# Nanobody substitutions against a Flavobacterium GLPGLI family protein

Target, a GLPGLI family protein from Flavobacterium: MKKLLILGLLFLAHYSFSQHIEFLRKNDSIEDPKYRQFIYLTEKTDLANARLIATVKATGELKNVVRLFDKIKSETQKYGANAFKFESFRKLDNATGELILSTFFCEDALFEANVIHIPKNKIFVYGSQDLTENKTQSYKVQGEKYEIGNGQFKVFDVKIGEEIKVSKGGFTGMALWIKRRENEYSTFLSFSGIGMTGIGIGPANVGVGVNITTGRITRIEPNLALALLKIYSEQQ

Starting nanobody (numbered sequentially): DVQLQASGGGSVQAGGSLRLSCVASQNLSQFYVVGWYRQVPGSQRERVALILAWYTLYAGSVEGRFTISRDNAKNSIYLQMNNLKPEDSAVYYCRALNSDIYWGQGTQVTVSS

This is the structural model for those sequences.
Amino acid sequence: MKKLLILGLLFLAHYSFSQHIEFLRKNDSIEDPKYRQFIYLTEKTDLANARLIATVKATGELKNVVRLFDKIKSETQKYGANAFKFESFRKLDNATGELILSTFFCEDALFEANVIHIPKNKIFVYGSQDLTENKTQSYKVQGEKYEIGNGQFKVFDVKIGEEIKVSKGGFTGMALWIKRRENEYSTFLSFSGIGMTGIGIGPANVGVGVNITTGRITRIEPNLALALLKIYSEQQ
Amino acid sequence: DVQLQASGGGSVQAGGSLRLSCVASQNLSQFYVVGWYRQVPGSQRERVALILAWYTLYAGSVEGRFTISRDNAKNSIYLQMNNLKPEDSAVYYCRALNSDIYWGQGTQVTVSS
Repeated sequence: MKKLLILGLLFLAHYSFSQHIEFLRKNDSIEDPKYRQFIYLTEKTDLANARLIATVKATGELKNVVRLFDKIKSETQKYGANAFKFESFRKLDNATGELILSTFFCEDALFEANVIHIPKNKIFVYGSQDLTENKTQSYKVQGEKYEIGNGQFKVFDVKIGEEIKVSKGGFTGMALWIKRRENEYSTFLSFSGIGMTGIGIGPANVGVGVNITTGRITRIEPNLALALLKIYSEQQ
Repeated sequence: DVQLQASGGGSVQAGGSLRLSCVASQNLSQFYVVGWYRQVPGSQRERVALILAWYTLYAGSVEGRFTISRDNAKNSIYLQMNNLKPEDSAVYYCRALNSDIYWGQGTQVTVSS
């Protein structure tokens, strides 16, 4: 127990480094930080009834661009943020970047108004979150071969009840049959474990670190996936 | 012309459980938001639980005790209410939203001390 805890702390220290947070705006009001939601707000959503918590800049490494998002999320949820709006993203150089989000506290009615603008009936495929490298990955959709680059996404349409096969890594890889379910709008797919963090110690370290298949397909948490549409570039 | 019919209310002792059902006359997949609201006489109708795309929202007073769910095969929305308290006594309404808002008729829940 104590040895595993110490080793876990050392790993976290090595992994949580180089991210710098700057509050560009911050309200003095403090909300109870019980919220577990961090909901993507579309550009079409009327924010007149949203309460701005903070506008926050994260600067840091692009080897995993998701860490900029996670850092802003964790820092602003302390002040009661339950929603966010994308402001900007830019590469500062080949290894570092800057993400700016505005974060809010929103009531349920605003979330109902927001959800009607969220993309529906689509499959989004994402390249690797490592924006420091210029690599591509091959995959298939309905038997047709495609490629996706780091920091790119591609969109495929899906009708309710239509089944779309996505596969990665050939016969020894993985295949996923996707159809629109009643409580899901769109599906967001990664071949690079986007949104997965760290390597666990012991049996719990199964996720991204232990894979003997020639291809893996995972689903991205939708609010993160929607933010990545603004950070990534659409292929083609 | 969507119709929602709520049922499953009744009387129960504090600490007990009830399961509410709401049957839609059309396929539930057309609704962006489904949920349950409740109303005590003299008060405004309040949200109890919503299913909203990929996540659920609960009123703070019911979180951990109530569970909203849906069954696509039965075209139904459910509210499992556990560890009921007298404060949970109300008329419960189901609600579904697409471009329009649809309400079910209420079902009474009474929790005695």

All structures and effects on binding described here came from computation, not experiment.

## Phenylalanine in place of Trp54, aspartate in place of Ile101

Together, these binder substitutions were a predicted improvement and became the baseline. In CDR2, Trp54 had packed against target Ile118, Tyr185, Phe188 and Pro222, a largely hydrophobic patch. Phenylalanine kept all but Phe188, and binder Arg47 stopped packing against target Asp108. Position 101 in CDR3 made no stable contact before or after, so the contacts did not explain the gain.

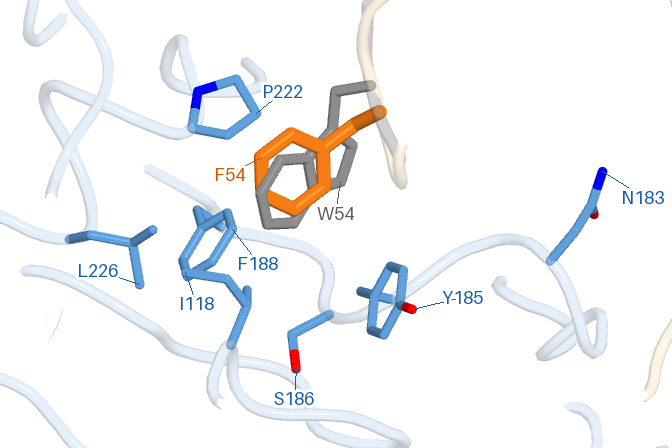
Phenylalanine (orange) in place of Trp54 (gray), with target Ile118, Tyr185, Phe188 and Pro222 (blue). Each close-up shows one of several predicted models, with close polar atoms joined by dashes; a bond that most other predictions lack is treated as absent in the text.

## Asparagine in place of Gln30, aspartate in place of Tyr32, lysine in place of Leu97

These substitutions were predicted to improve binding, and all were carried forward. In CDR1, Tyr32 had rested on target Val115 and Ile116, whereas aspartate formed a salt bridge with target Lys120 and a hydrogen bond to Tyr185. This polar pairing was a plausible, though not isolated, source of the gain. Position 30 lost a marginal contact with target Glu182, and position 97 still only grazed target Glu112.

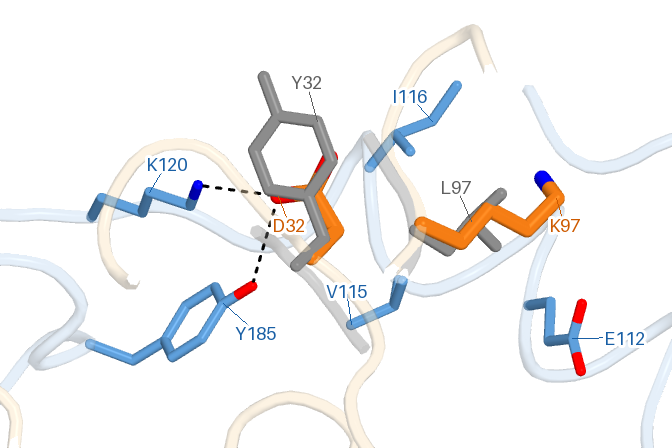
Aspartate in place of Tyr32 and lysine in place of Leu97, with target Glu112, Lys120 and Tyr185.

## Serine in place of Phe31, tyrosine in place of Leu57

Computed against the baseline, the outcome was strongly negative for binding. No reliable complex could be modelled. Leu57 had packed against target Tyr35, where a larger ring may have fitted poorly. Phe31 had no stable target contact but may have supported CDR1.

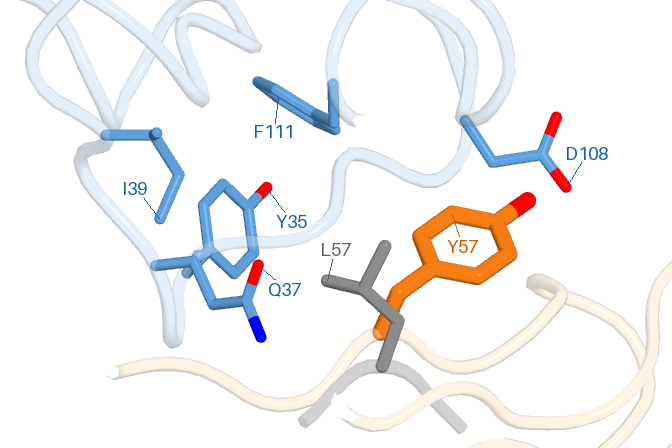
Tyrosine in place of Leu57, with target Tyr35, Gln37 and Phe111.

## Leucine in place of Ala53, threonine in place of Phe54, phenylalanine in place of Leu57

In predicted binding, the baseline held a large advantage. Its Phe54 contacted all four residues of the hydrophobic patch, while the small, polar threonine reached only target Glu184. Leu53 spread beyond alanine's contact with target Tyr185, and position 57 moved from target Tyr35 to Ile39 and Phe111. These new contacts apparently could not make up for vacating the patch.

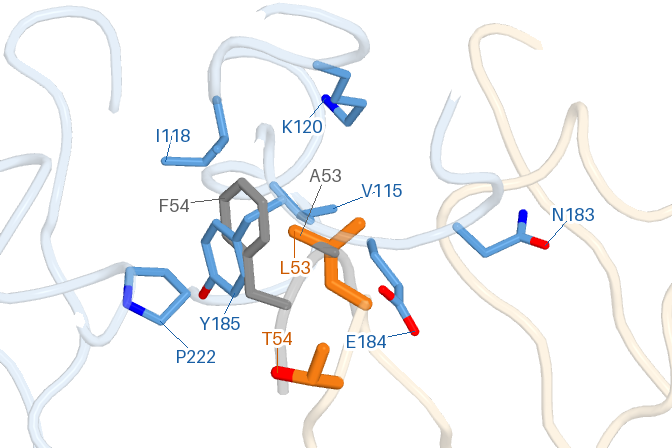
Threonine in place of Phe54 and leucine in place of Ala53, with target Ile118, Glu184 and Tyr185.

## Glycine in place of Leu28, glutamate in place of Asp32, lysine in place of Leu57, tyrosine in place of Lys97

Next to the baseline, this variant was predicted to bind far worse. Its placement was uncertain. Glutamate's extra length may have disturbed the pairing with target Lys120 and Tyr185, and Lys57 brought charge to a nonpolar contact. Leu28 and Lys97 had made little or no target contact.

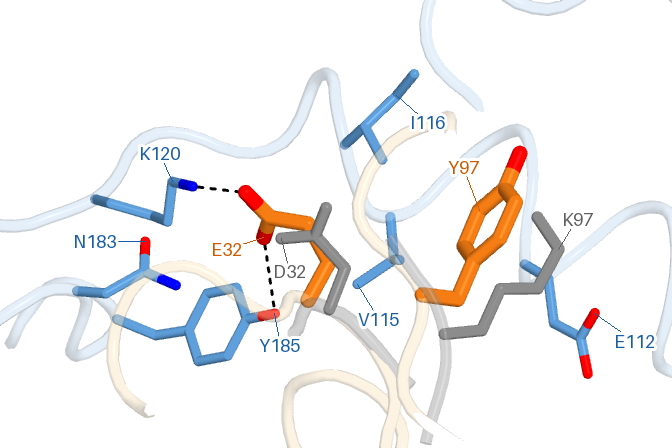
Glutamate in place of Asp32 and tyrosine in place of Lys97, with target Glu112, Lys120 and Tyr185.

## Glycine in place of Leu28, phenylalanine in place of Val33, isoleucine in place of Tyr55, threonine in place of Leu57

The predicted result was a large setback. Val33, Tyr55 and Leu57 had packed against target Glu112, Ile39 and Tyr35, respectively. Added bulk at 33 or smaller side chains at 55 and 57 could have spoiled that fit, but no dependable model emerged to show which.

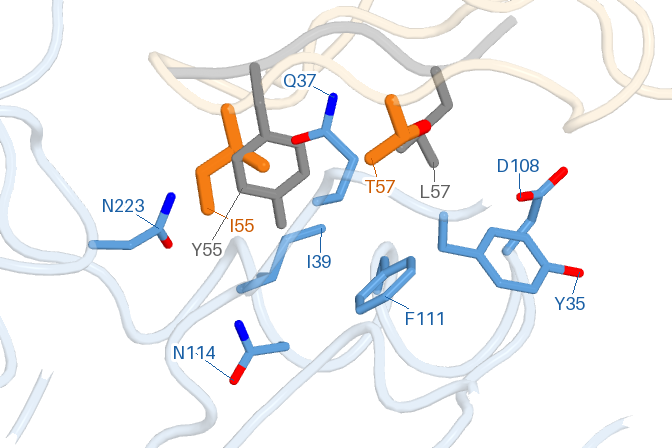
Threonine in place of Leu57 and isoleucine in place of Tyr55, with target Tyr35, Gln37 and Ile39.

## Glycine in place of Leu52, tryptophan in place of Phe54

This pair was predicted to impair binding severely. The variant could not be placed with confidence. Glycine removed the side chain that had packed against target Glu112 and may have loosened CDR2. Tryptophan had occupied the hydrophobic patch in the starting design, making glycine the likelier cause.

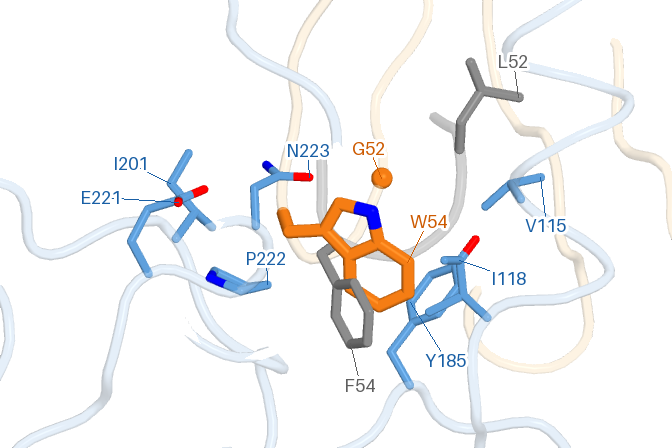
Tryptophan in place of Phe54 and glycine in place of Leu52, with target Val115, Ile118, Tyr185 and Pro222.

## Lysine in place of Asn27, glycine in place of Phe31, arginine in place of Tyr58

The computed outcome was strongly unfavorable relative to the baseline. None of these positions made stable target contacts before or after, and binder Asn30 gained one with target Glu184, so the contacts left the loss unexplained. Both variants lacking Phe31 fared badly, consistent with a role in shaping CDR1.

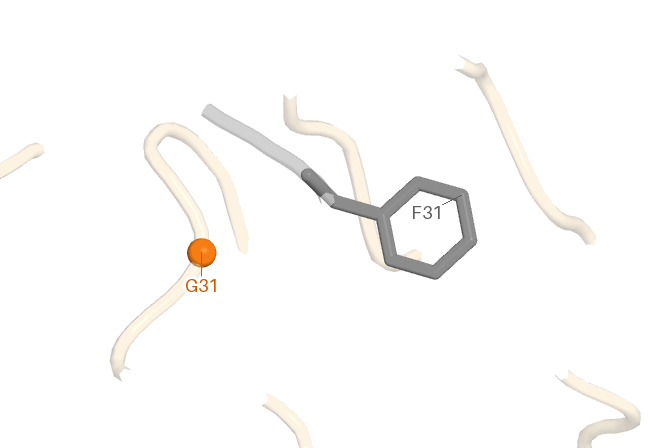
Glycine in place of Phe31, with no target residue near enough to be drawn.

## Aspartate in place of Ser29, isoleucine in place of Val33, proline in place of Phe54, phenylalanine in place of Tyr58

The predicted advantage lay heavily with the baseline. Proline retained only target Pro222 from the hydrophobic patch, and binder Asp32 lost its hydrogen bond to target Tyr185; both losses were probably costly. Asp29 packed against the like-charged target Glu182. Ile33 kept valine's contact with target Glu112, and Phe58 merely brushed target Gln37.

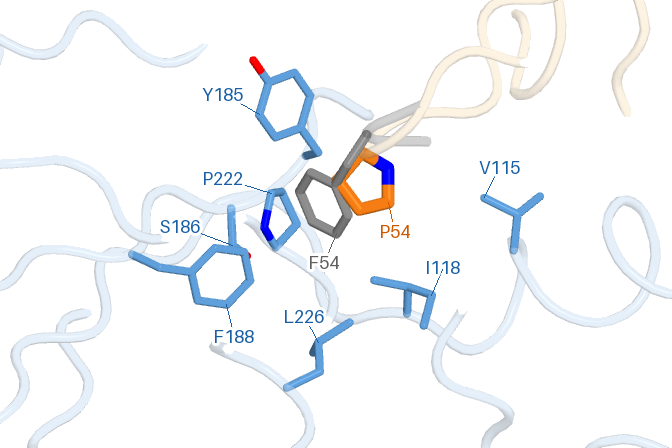
Proline in place of Phe54, with target Ile118, Tyr185, Phe188 and Pro222.

## Arginine in place of Ser29, tyrosine in place of Leu50

Compared with the baseline, this variant was predicted to bind worse. Ser29 had only skimmed target Glu182 and Asn183. Arginine formed a salt bridge with target Glu184 but also lay against the positive Arg181. Tyr50 added a hydrogen bond to leucine's packing on target Asp108, while binder Thr56 lost its backbone hydrogen bond to target Gln37. That loss and the charge repulsion may have outweighed the new bonds.

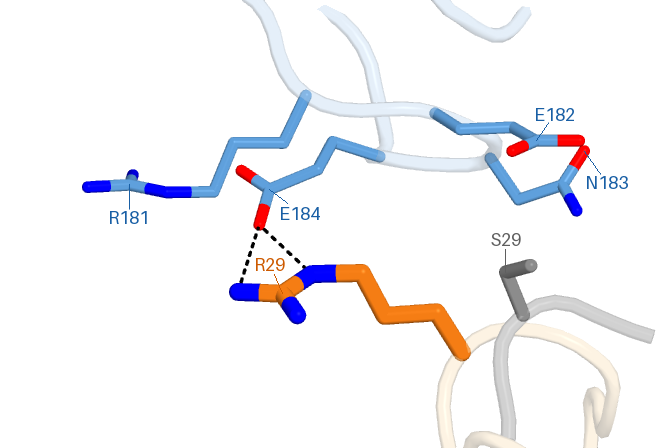
Arginine in place of Ser29, with target Arg181, Glu182 and Glu184.

## Leucine in place of Phe54, lysine in place of Arg95

The pair amounted to a large predicted setback. Leucine touched the same four patch residues, and lysine in CDR3 preserved the salt bridge with target Glu112, so the contacts offered no explanation. An aromatic ring may have filled the patch better, or arginine's broader charged group may have held the glutamate more firmly.

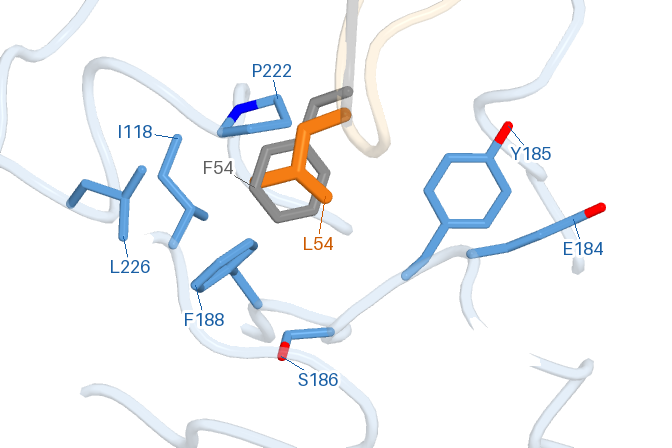
Leucine in place of Phe54, with target Ile118, Tyr185, Phe188 and Pro222.

## Glutamine in place of Leu52, leucine in place of Phe54

These substitutions were expected to weaken binding greatly. No trustworthy binding arrangement was found. Position 54 again lacked its ring, and polar glutamine may have substituted poorly for leucine's packing against the target helix at Glu112.

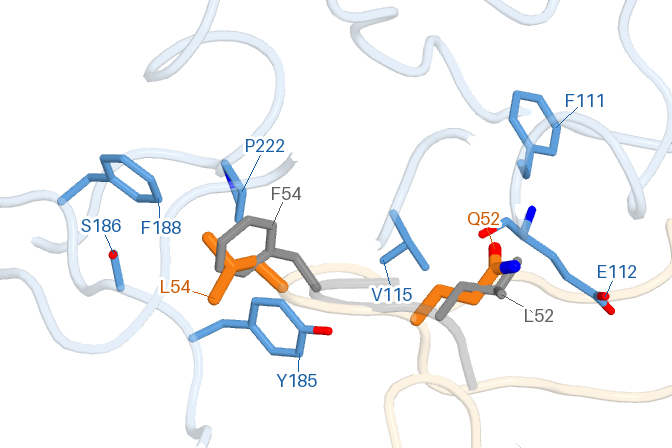
Leucine in place of Phe54 and glutamine in place of Leu52, with target Phe111, Glu112 and Tyr185.

## Lysine in place of Asn27, lysine in place of Leu52, arginine in place of Phe54

Against the baseline, the computed effect on binding was sharply negative. The modelled complex was unreliable. Two nonpolar contact residues had become charged, and burying arginine in the hydrophobic patch would probably have been costly. Asn27 had made no stable target contact.

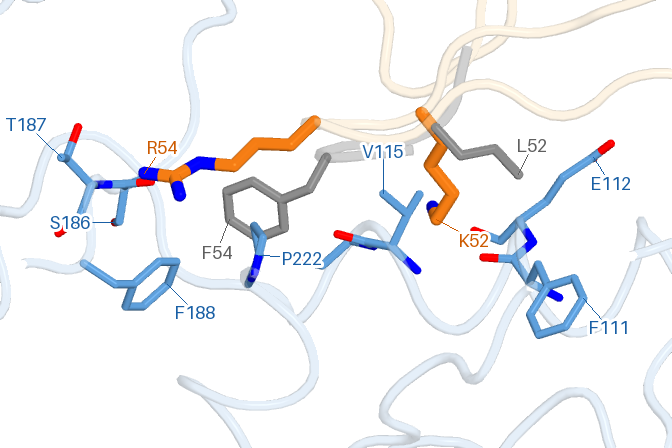
Arginine in place of Phe54 and lysine in place of Leu52, overlaid on the baseline pose with target Glu112, Phe188 and Pro222.

## Phenylalanine in place of Tyr55, tyrosine in place of Arg95

The baseline led by a wide margin in predicted binding. The variant had no well-defined position on the target. Phenylalanine retained the ring that had packed against target Ile39, whereas tyrosine could not supply arginine's salt bridge with target Glu112, making position 95 the likelier cause.

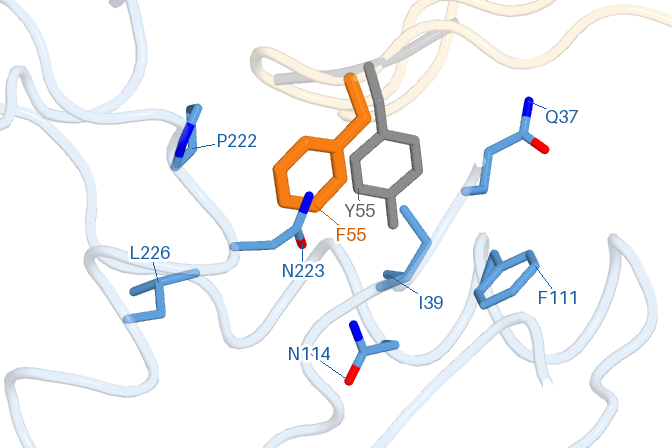
Phenylalanine in place of Tyr55, with target Gln37, Ile39 and Phe111.

## Leucine in place of Ser29, tryptophan in place of Phe54, serine in place of Thr56, arginine in place of Lys97

Next to the baseline, this variant was predicted to bind better, and it was retained. Leu29 packed against target Arg181 and Glu184 without adding charge. Tryptophan covered the hydrophobic patch and extended to target Leu226. Arg97 turned a marginal contact with target Glu112 into a salt bridge, while Ser56 kept the backbone hydrogen bond to target Gln37. Any of these could have contributed.

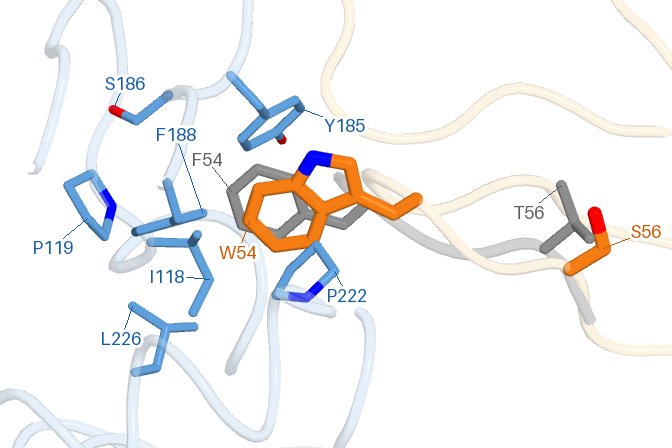
Tryptophan in place of Phe54 and serine in place of Thr56, with target Ile118, Tyr185, Phe188, Pro222 and Leu226.

## The resulting design and the target's preferences

The last variant was the best overall, with a confidently modelled interface and far better predicted binding than the start. It carried Leu29, Asn30, Asp32, Ser56, Arg97 and Asp101, with Trp54 restored.

Final sequence: DVQLQASGGGSVQAGGSLRLSCVASQNLLNFDVVGWYRQVPGSQRERVALILAWYSLYAGSVEGRFTISRDNAKNSIYLQMNNLKPEDSAVYYCRARNSDDYWGQGTQVTVSS

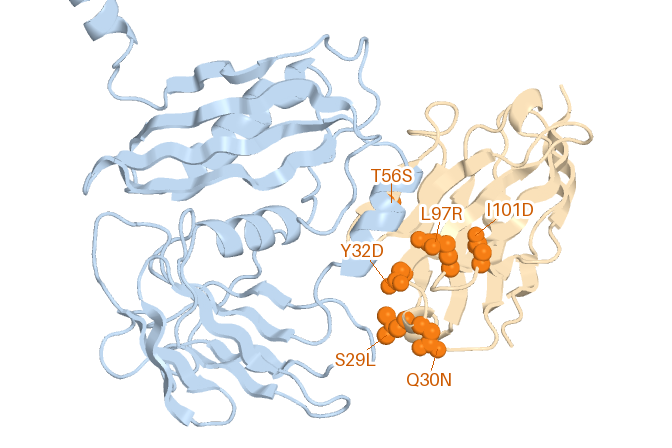
The final complex, with the target pale blue, the binder pale orange and side chains differing from the start as orange spheres.

Because every variant combined substitutions, preferences at single positions remained inferences. The predictions favored an aromatic residue at binder position 54 for the patch around target Tyr185, and leucines at 52 and 57 against target Phe111 and nearby residues. They also favored matched charges: Asp32 for target Lys120, Arg95 and Arg97 for target Glu112, and the unchanged framework Arg47 for target Asp108. Uncharged leucine at 29 appeared to suit the target's mixed-charge loop from Arg181 to Glu184.

The predictions argued against nonaromatic residues at 54, glycine or polar residues at 52, and replacing Leu57, Arg95 or Phe31, even though Phe31 made no stable contact with the target.